# Recognition of a DUF3151 domain by a helical minibinder

A surface that mixes exposed hydrocarbon, charges of both signs and loop backbone asks several things of a partner at once. Nonpolar groups need cover, charges need complements, and polar groups that give up water need new hydrogen bonds. Such a site on a DUF3151 domain-containing protein from Corynebacterium sanguinis was the target for a 63-residue minibinder.

Target sequence: MEINDMLAPPPVHLPEDPADNLDLLDRETALSHPESPAVWAARAADELTDGDVLIAYAYARTGYHRSLDRLRANGWKGWGPVPASHAPNRGVLRAIAMLALTSEAIGDTDEYDRCRQMLSDADPGSVDKLL

Starting binder sequence: NKELKKELKKLKKSKKKLRKAIREYNEAMIDGASEKEIEKKEEEFFKRLKEFLKALKKVIKAL

The two are predicted to dock like this:
Amino acid sequence: MEINDMLAPPPVHLPEDPADNLDLLDRETALSHPESPAVWAARAADELTDGDVLIAYAYARTGYHRSLDRLRANGWKGWGPVPASHAPNRGVLRAIAMLALTSEAIGDTDEYDRCRQMLSDADPGSVDKLL
Amino acid sequence: NKELKKELKKLKKSKKKLRKAIREYNEAMIDGASEKEIEKKEEEFFKRLKEFLKALKKVIKAL
């Protein structure tokens, strides 16, 4: 038994995103699968191009909270690894990063710092890759 | 302002690249592309997102 086994929960391994094979920007997709982090991340980024940064932040926050729902439903206890090496986990990691990035864009540095720390705790390598 | 004009041009370019990356990622999802191809599109999407936000920050700085 290693010290890590005593101190860290097992890594989370999420199922595939519910919006696979769907148009992520379609209104019907969001209405049918509001639990999908991929849906909200795509909407947030789309809004940043020609829309309102506050709306982008709101979409990013929705995707973030739905990511927490997915993590908790799959064994996450509020902390512990969410490794990017498991491909289905990457949607949650990107949702955390999207909230960090949109928070920074609106000047909410406290929220950026919180999201950055959460991302680091979940998968340290994702901080440099996504932020 | 010459510096602002330069940064606005870069911002416009990065916005076009981000829109293209979002579109291609969404198309890969719709088409049911391989996991590897979707990962490639997601990687490009986030790369262009970071470039766009960096360019936006520079425009604000040049004001």

Each mutant carried one substitution in the template, meaning the best design up to that point. All structures, and all verdicts on whether binding rose, fell or held steady, were computed rather than measured.

## The target's acidic loop and the binder's second helix

The Asn26Gln mutant underperformed the starting design in silico by a wide margin. In the binder's first helix, Asn26 had lain against target Asp23 and Leu24, hydrogen bonding to the former and to the backbone of the latter. Glutamine keeps the amide but carries it one methylene farther out, which may have spoiled the fit to this loop. The mutant could not be placed reliably on the target.

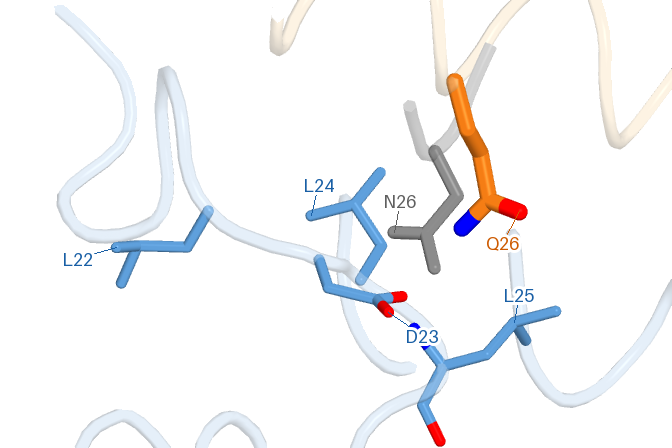
Asn26Gln beside target Asp23 and Leu24, with the old side chain in gray, the new one in orange and target residues in blue. Here and below, any dashes link polar atoms that lie close in one sampled model; the discussion ignores those that don't recur across predictions.

Leu53Phe, in the second helix, left predicted binding about the same. Leucine had touched target Leu48 and Leu101, and the larger ring reached Thr102 and Ala105 as well. This patch evidently had room for more bulk, but the added contact brought no clear benefit, and leucine stayed.

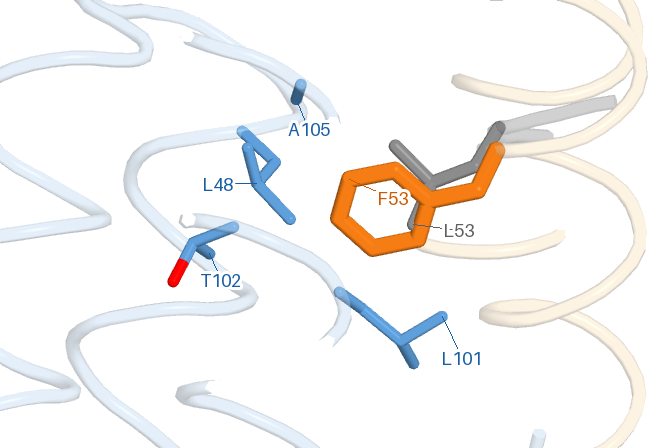
Leu53Phe among target Leu48, Leu101, Thr102 and Ala105.

A predicted loss followed from Ile30Val. The binder's isoleucine had rested against target Asp23, and valine, one carbon smaller, may have covered the loop less well. No dependable model of the complex was available to confirm this.

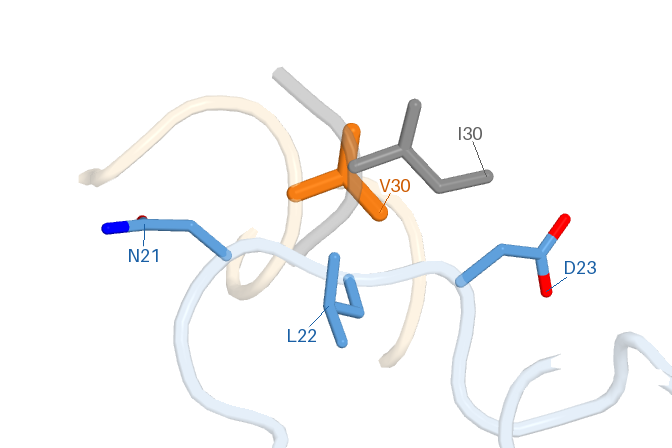
Ile30Val near target Asn21, Leu22 and Asp23.

Lys50Arg was level with the template by the score and was not retained. Both residues hydrogen bonded to the backbone of target Lys129 and touched Leu131, suggesting that either long, basic side chain could serve at the target's C-terminus.

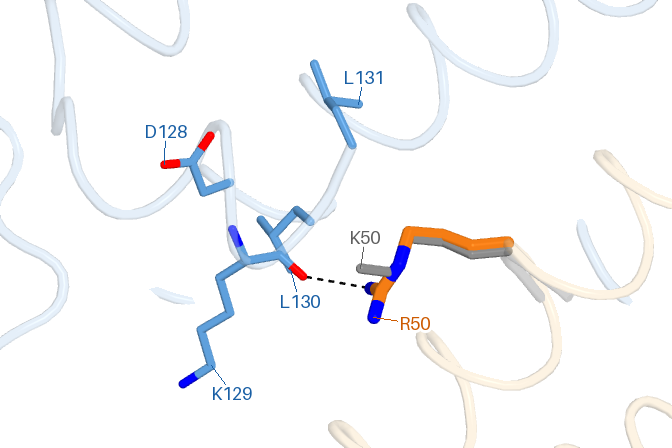
Lys50Arg alongside target residues Asp128 through Leu131.

The Phe46Tyr mutant was expected to be a weaker binder. Phe46 had sat among target Arg94, Ala97, Met98, Leu101 and Leu130, in largely nonpolar surroundings. The tyrosine's placement was uncertain, but its hydroxyl may have been crowded or stripped of water without finding a partner.

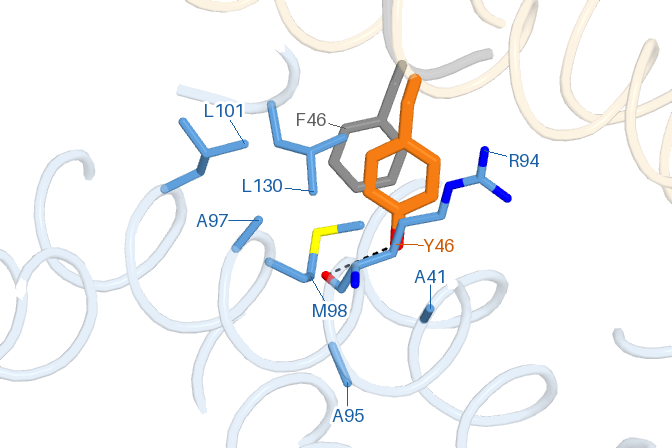
Phe46Tyr with target Arg94, Ala97, Met98, Leu101 and Leu130.

Asn26Gly produced a large predicted loss, with no trustworthy bound arrangement. Glycine has no side chain to reproduce asparagine's hydrogen bonds to target Asp23 and Leu24, and it also tends to destabilize helices. Either effect could have contributed.

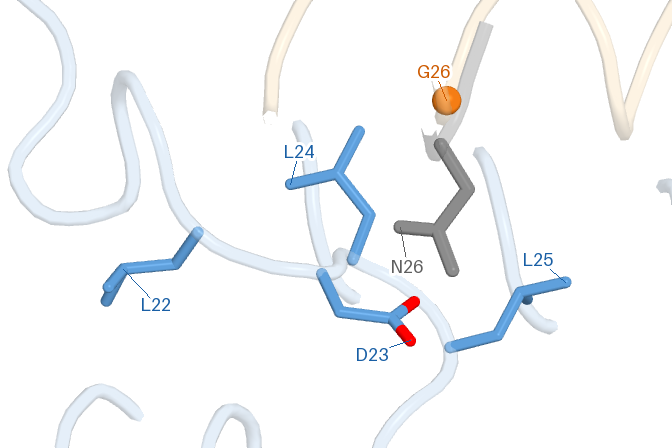
Asn26Gly opposite target residues Leu22 through Leu25.

Shortening an acid in the second helix, Glu39Asp, made little difference in silico. Aspartate preserved the salt bridge to target Arg90, whose flexible side chain could plausibly accommodate either length. The template kept glutamate.

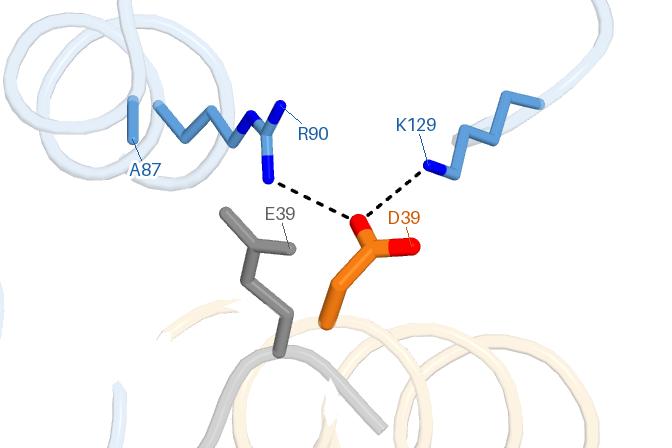
Glu39Asp with target Ala87, Arg90 and Lys129.

Ile30Glu was inferior by the score. It put a carboxylate where hydrocarbon had met target Asp23, so charge repulsion was a reasonable suspect, although the mutant's contacts could not be established. Together with the valine result, this suggested that isoleucine's nonpolar bulk suited the position.

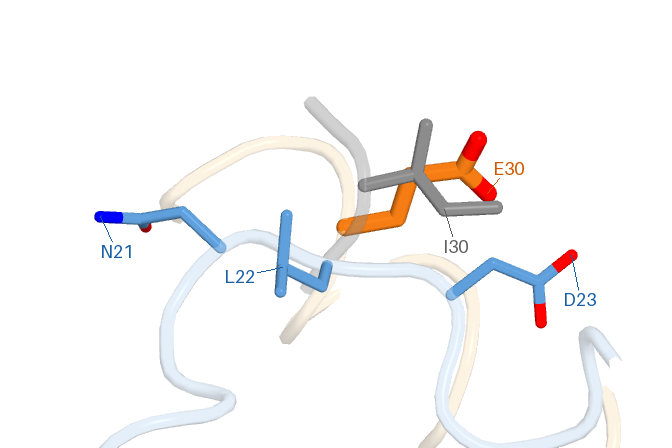
Ile30Glu next to target Asn21, Leu22 and Asp23.

## Along the binder's first helix

Arg19Lys far outperformed the starting design in silico and became the template. Like arginine, lysine lay against target Thr49 and formed a salt bridge with Asp50, while elsewhere binder Lys50 gained contact with target Leu130. A compact ammonium group may have suited the site better than a broad guanidinium, but such similar contacts did not explain the size of the gain.

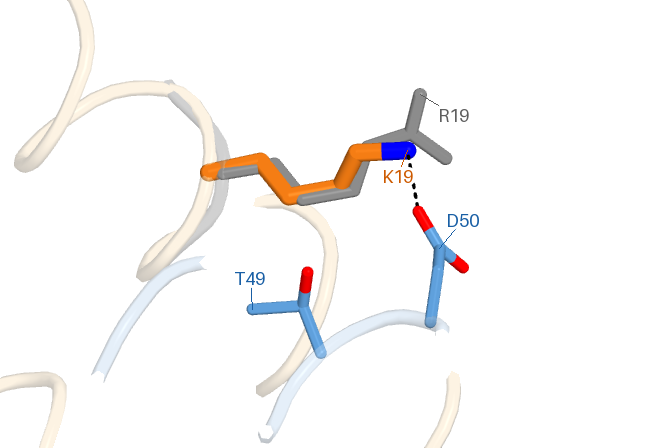
Arg19Lys facing target Thr49 and Asp50.

Tyr25Phe brought a large predicted gain and was carried forward with Lys19. Tyrosine had leaned on target Leu24, whereas phenylalanine lay against Arg94. Nearby, binder Asn26 stopped packing against target Leu24, and binder Met29 lost its contact with Asp20 and its backbone hydrogen bond with Asn21. Removing the hydroxyl may have let the ring settle against the arginine at a lower cost in desolvation, outweighing those losses.

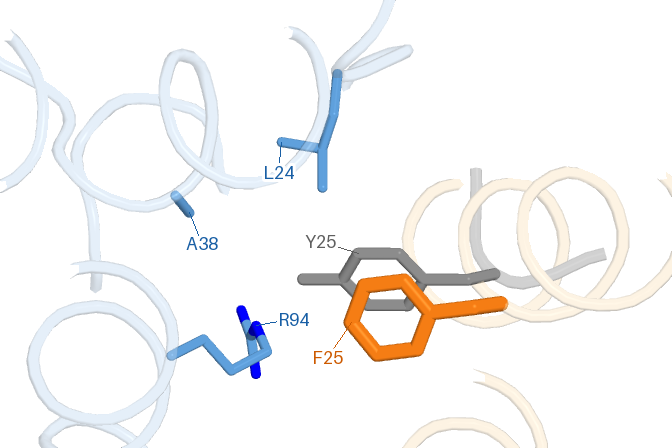
Tyr25Phe with target Leu24, Ala38 and Arg94.

On this template, Asn26Met was expected to give a much weaker binder. Asparagine had still hydrogen bonded to target Asp23 and the Leu24 backbone, while touching Asp23 and Leu25. The mutant's binding mode was unresolved, but a thioether cannot donate hydrogen bonds and was probably a poor substitute for the amide.

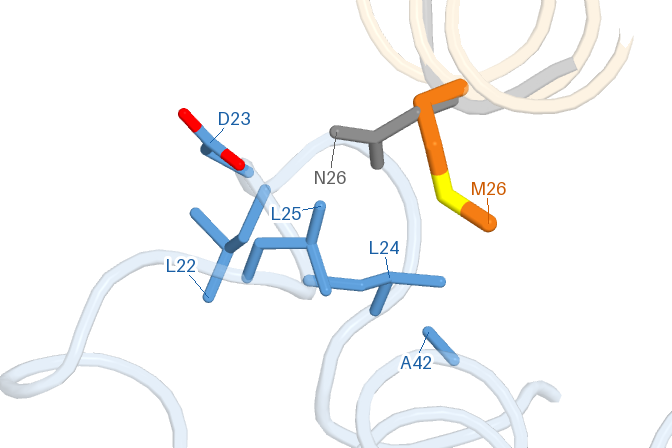
Asn26Met near target Asp23, Leu24, Leu25 and Ala42.

Met29Ile was superior by the score and joined Lys19 and Phe25 in the template. Both side chains touched target Leu24, so no new partner accounted for the gain. Isoleucine is branched and less flexible, and may have presented a better shape while giving up less freedom on binding.

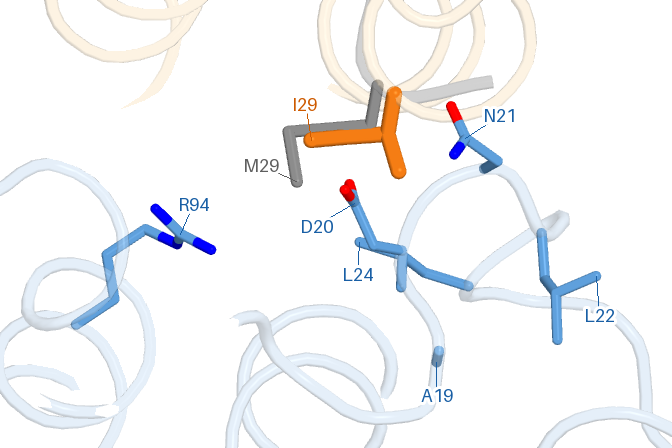
Met29Ile with target Asp20, Asn21, Leu22 and Leu24.

The isomeric substitution Ile29Leu underperformed the new template in silico, and isoleucine stayed. Leucine also reached target Leu24, so the contacts again failed to distinguish the residues. Since methionine, leucine and isoleucine are all nonpolar and similar in size, the preference plausibly reflected isoleucine's branch close to the backbone.

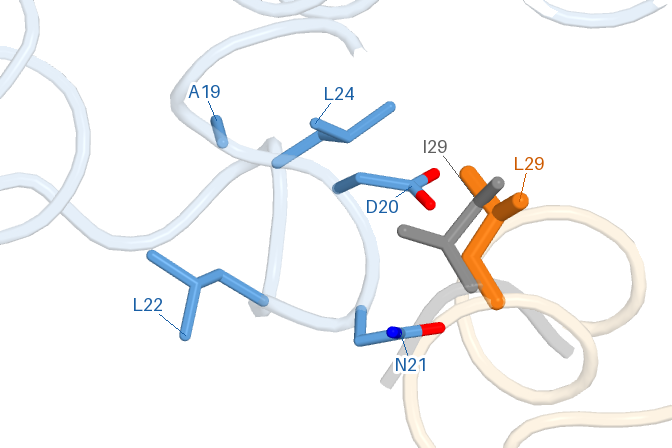
Ile29Leu beside target Ala19, Asp20, Asn21, Leu22 and Leu24.

Lys15Arg was essentially neutral in the prediction and was not adopted. Arginine kept lysine's contact with target Thr49 and the hydrogen bond to its backbone, but lost the salt bridge to Asp50. Binder Asn26 meanwhile gained contact with target Leu25. The lost bridge appeared dispensable, perhaps because binder Lys19 also paired with Asp50.

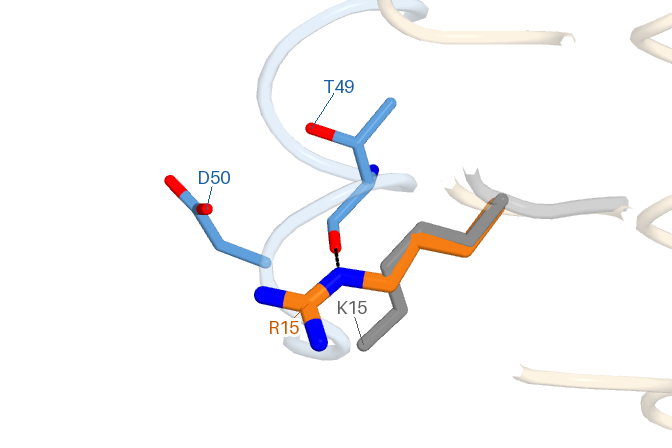
Lys15Arg opposite target Thr49 and Asp50.

With Asn26Asp, the design was far inferior by the score and had no well-defined position on the target. Aspartate nearly matches asparagine in shape, but it lacks the amide donor and would bring a negative charge up to target Asp23. All the replacements at this position were consistent with a need for a neutral amide at just the right distance from Asp23 and the Leu24 backbone.

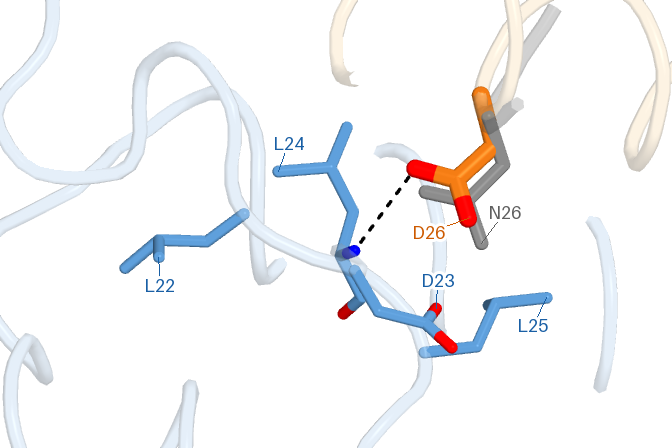
Asn26Asp facing target Leu22, Asp23, Leu24 and Leu25.

## The target's nonpolar patch and C-terminus

Phe46Leu led to a large predicted loss. In the template, the ring had contacted target Arg94, Met98, Leu101 and Leu130. Leucine is nonpolar too, but smaller and not flat, and may have been unable to span those residues; its own contacts remained uncertain. Taken with the tyrosine mutant, this pointed to a preference for an unsubstituted aromatic ring.

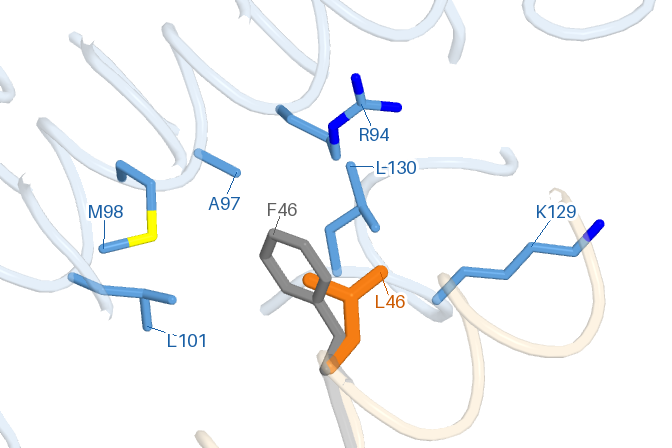
Phe46Leu, laid onto the earlier design's pose, among target Arg94, Met98, Leu101 and Leu130.

Lys50Arg, now made in the triply substituted template, performed about equally in silico and was not kept. Lysine had hydrogen bonded to the backbone of target Asp128 and Lys129, whereas arginine engaged that of Lys129 and Leu130. Both touched Leu131. The target's tail apparently offered alternative acceptors of similar value.

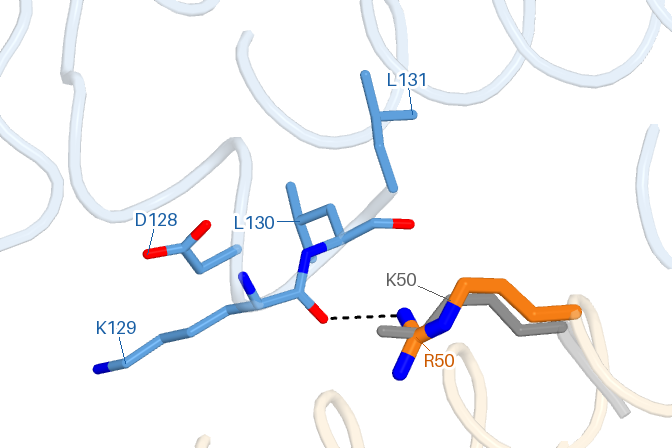
Lys50Arg with target Asp128, Lys129, Leu130 and Leu131.

## The interface as a whole

The best design combined Arg19Lys, Tyr25Phe and Met29Ile. Its interface was modelled with confidence, and it was expected to be a much stronger binder than the starting design.

Final binder sequence: NKELKKELKKLKKSKKKLKKAIREFNEAIIDGASEKEIEKKEEEFFKRLKEFLKALKKVIKAL

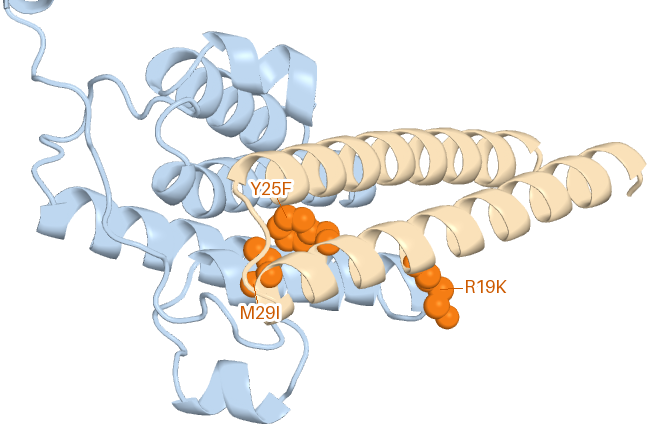
The final complex, with the target in pale blue, the binder in pale orange and the side chains that differ from the start as orange spheres.

The predictions favored a binder with two chemically different anchors. One was Asn26, a short, neutral amide hydrogen bonded to the target loop at Asp23 and Leu24. The other was Phe46, a plain aromatic ring among target Arg94, Met98, Leu101 and Leu130. Around the polar anchor, the preferred side chains were nonpolar: phenylalanine at binder position 25 against target Arg94, and isoleucines at 29 and 30 against target Leu24 and Asp23, respectively. At binder position 19, lysine was strongly preferred to arginine opposite target Thr49 and Asp50.

Other binder positions were more permissive, accepting lysine or arginine at 15 and 50, either acid at 39, and leucine or phenylalanine at 53. The changes to avoid, by these predictions, were lengthening, removing or replacing the amide side chain at 26, a ring hydroxyl at 25 or 46, leucine at 46, methionine or leucine at 29, and valine or glutamate at 30.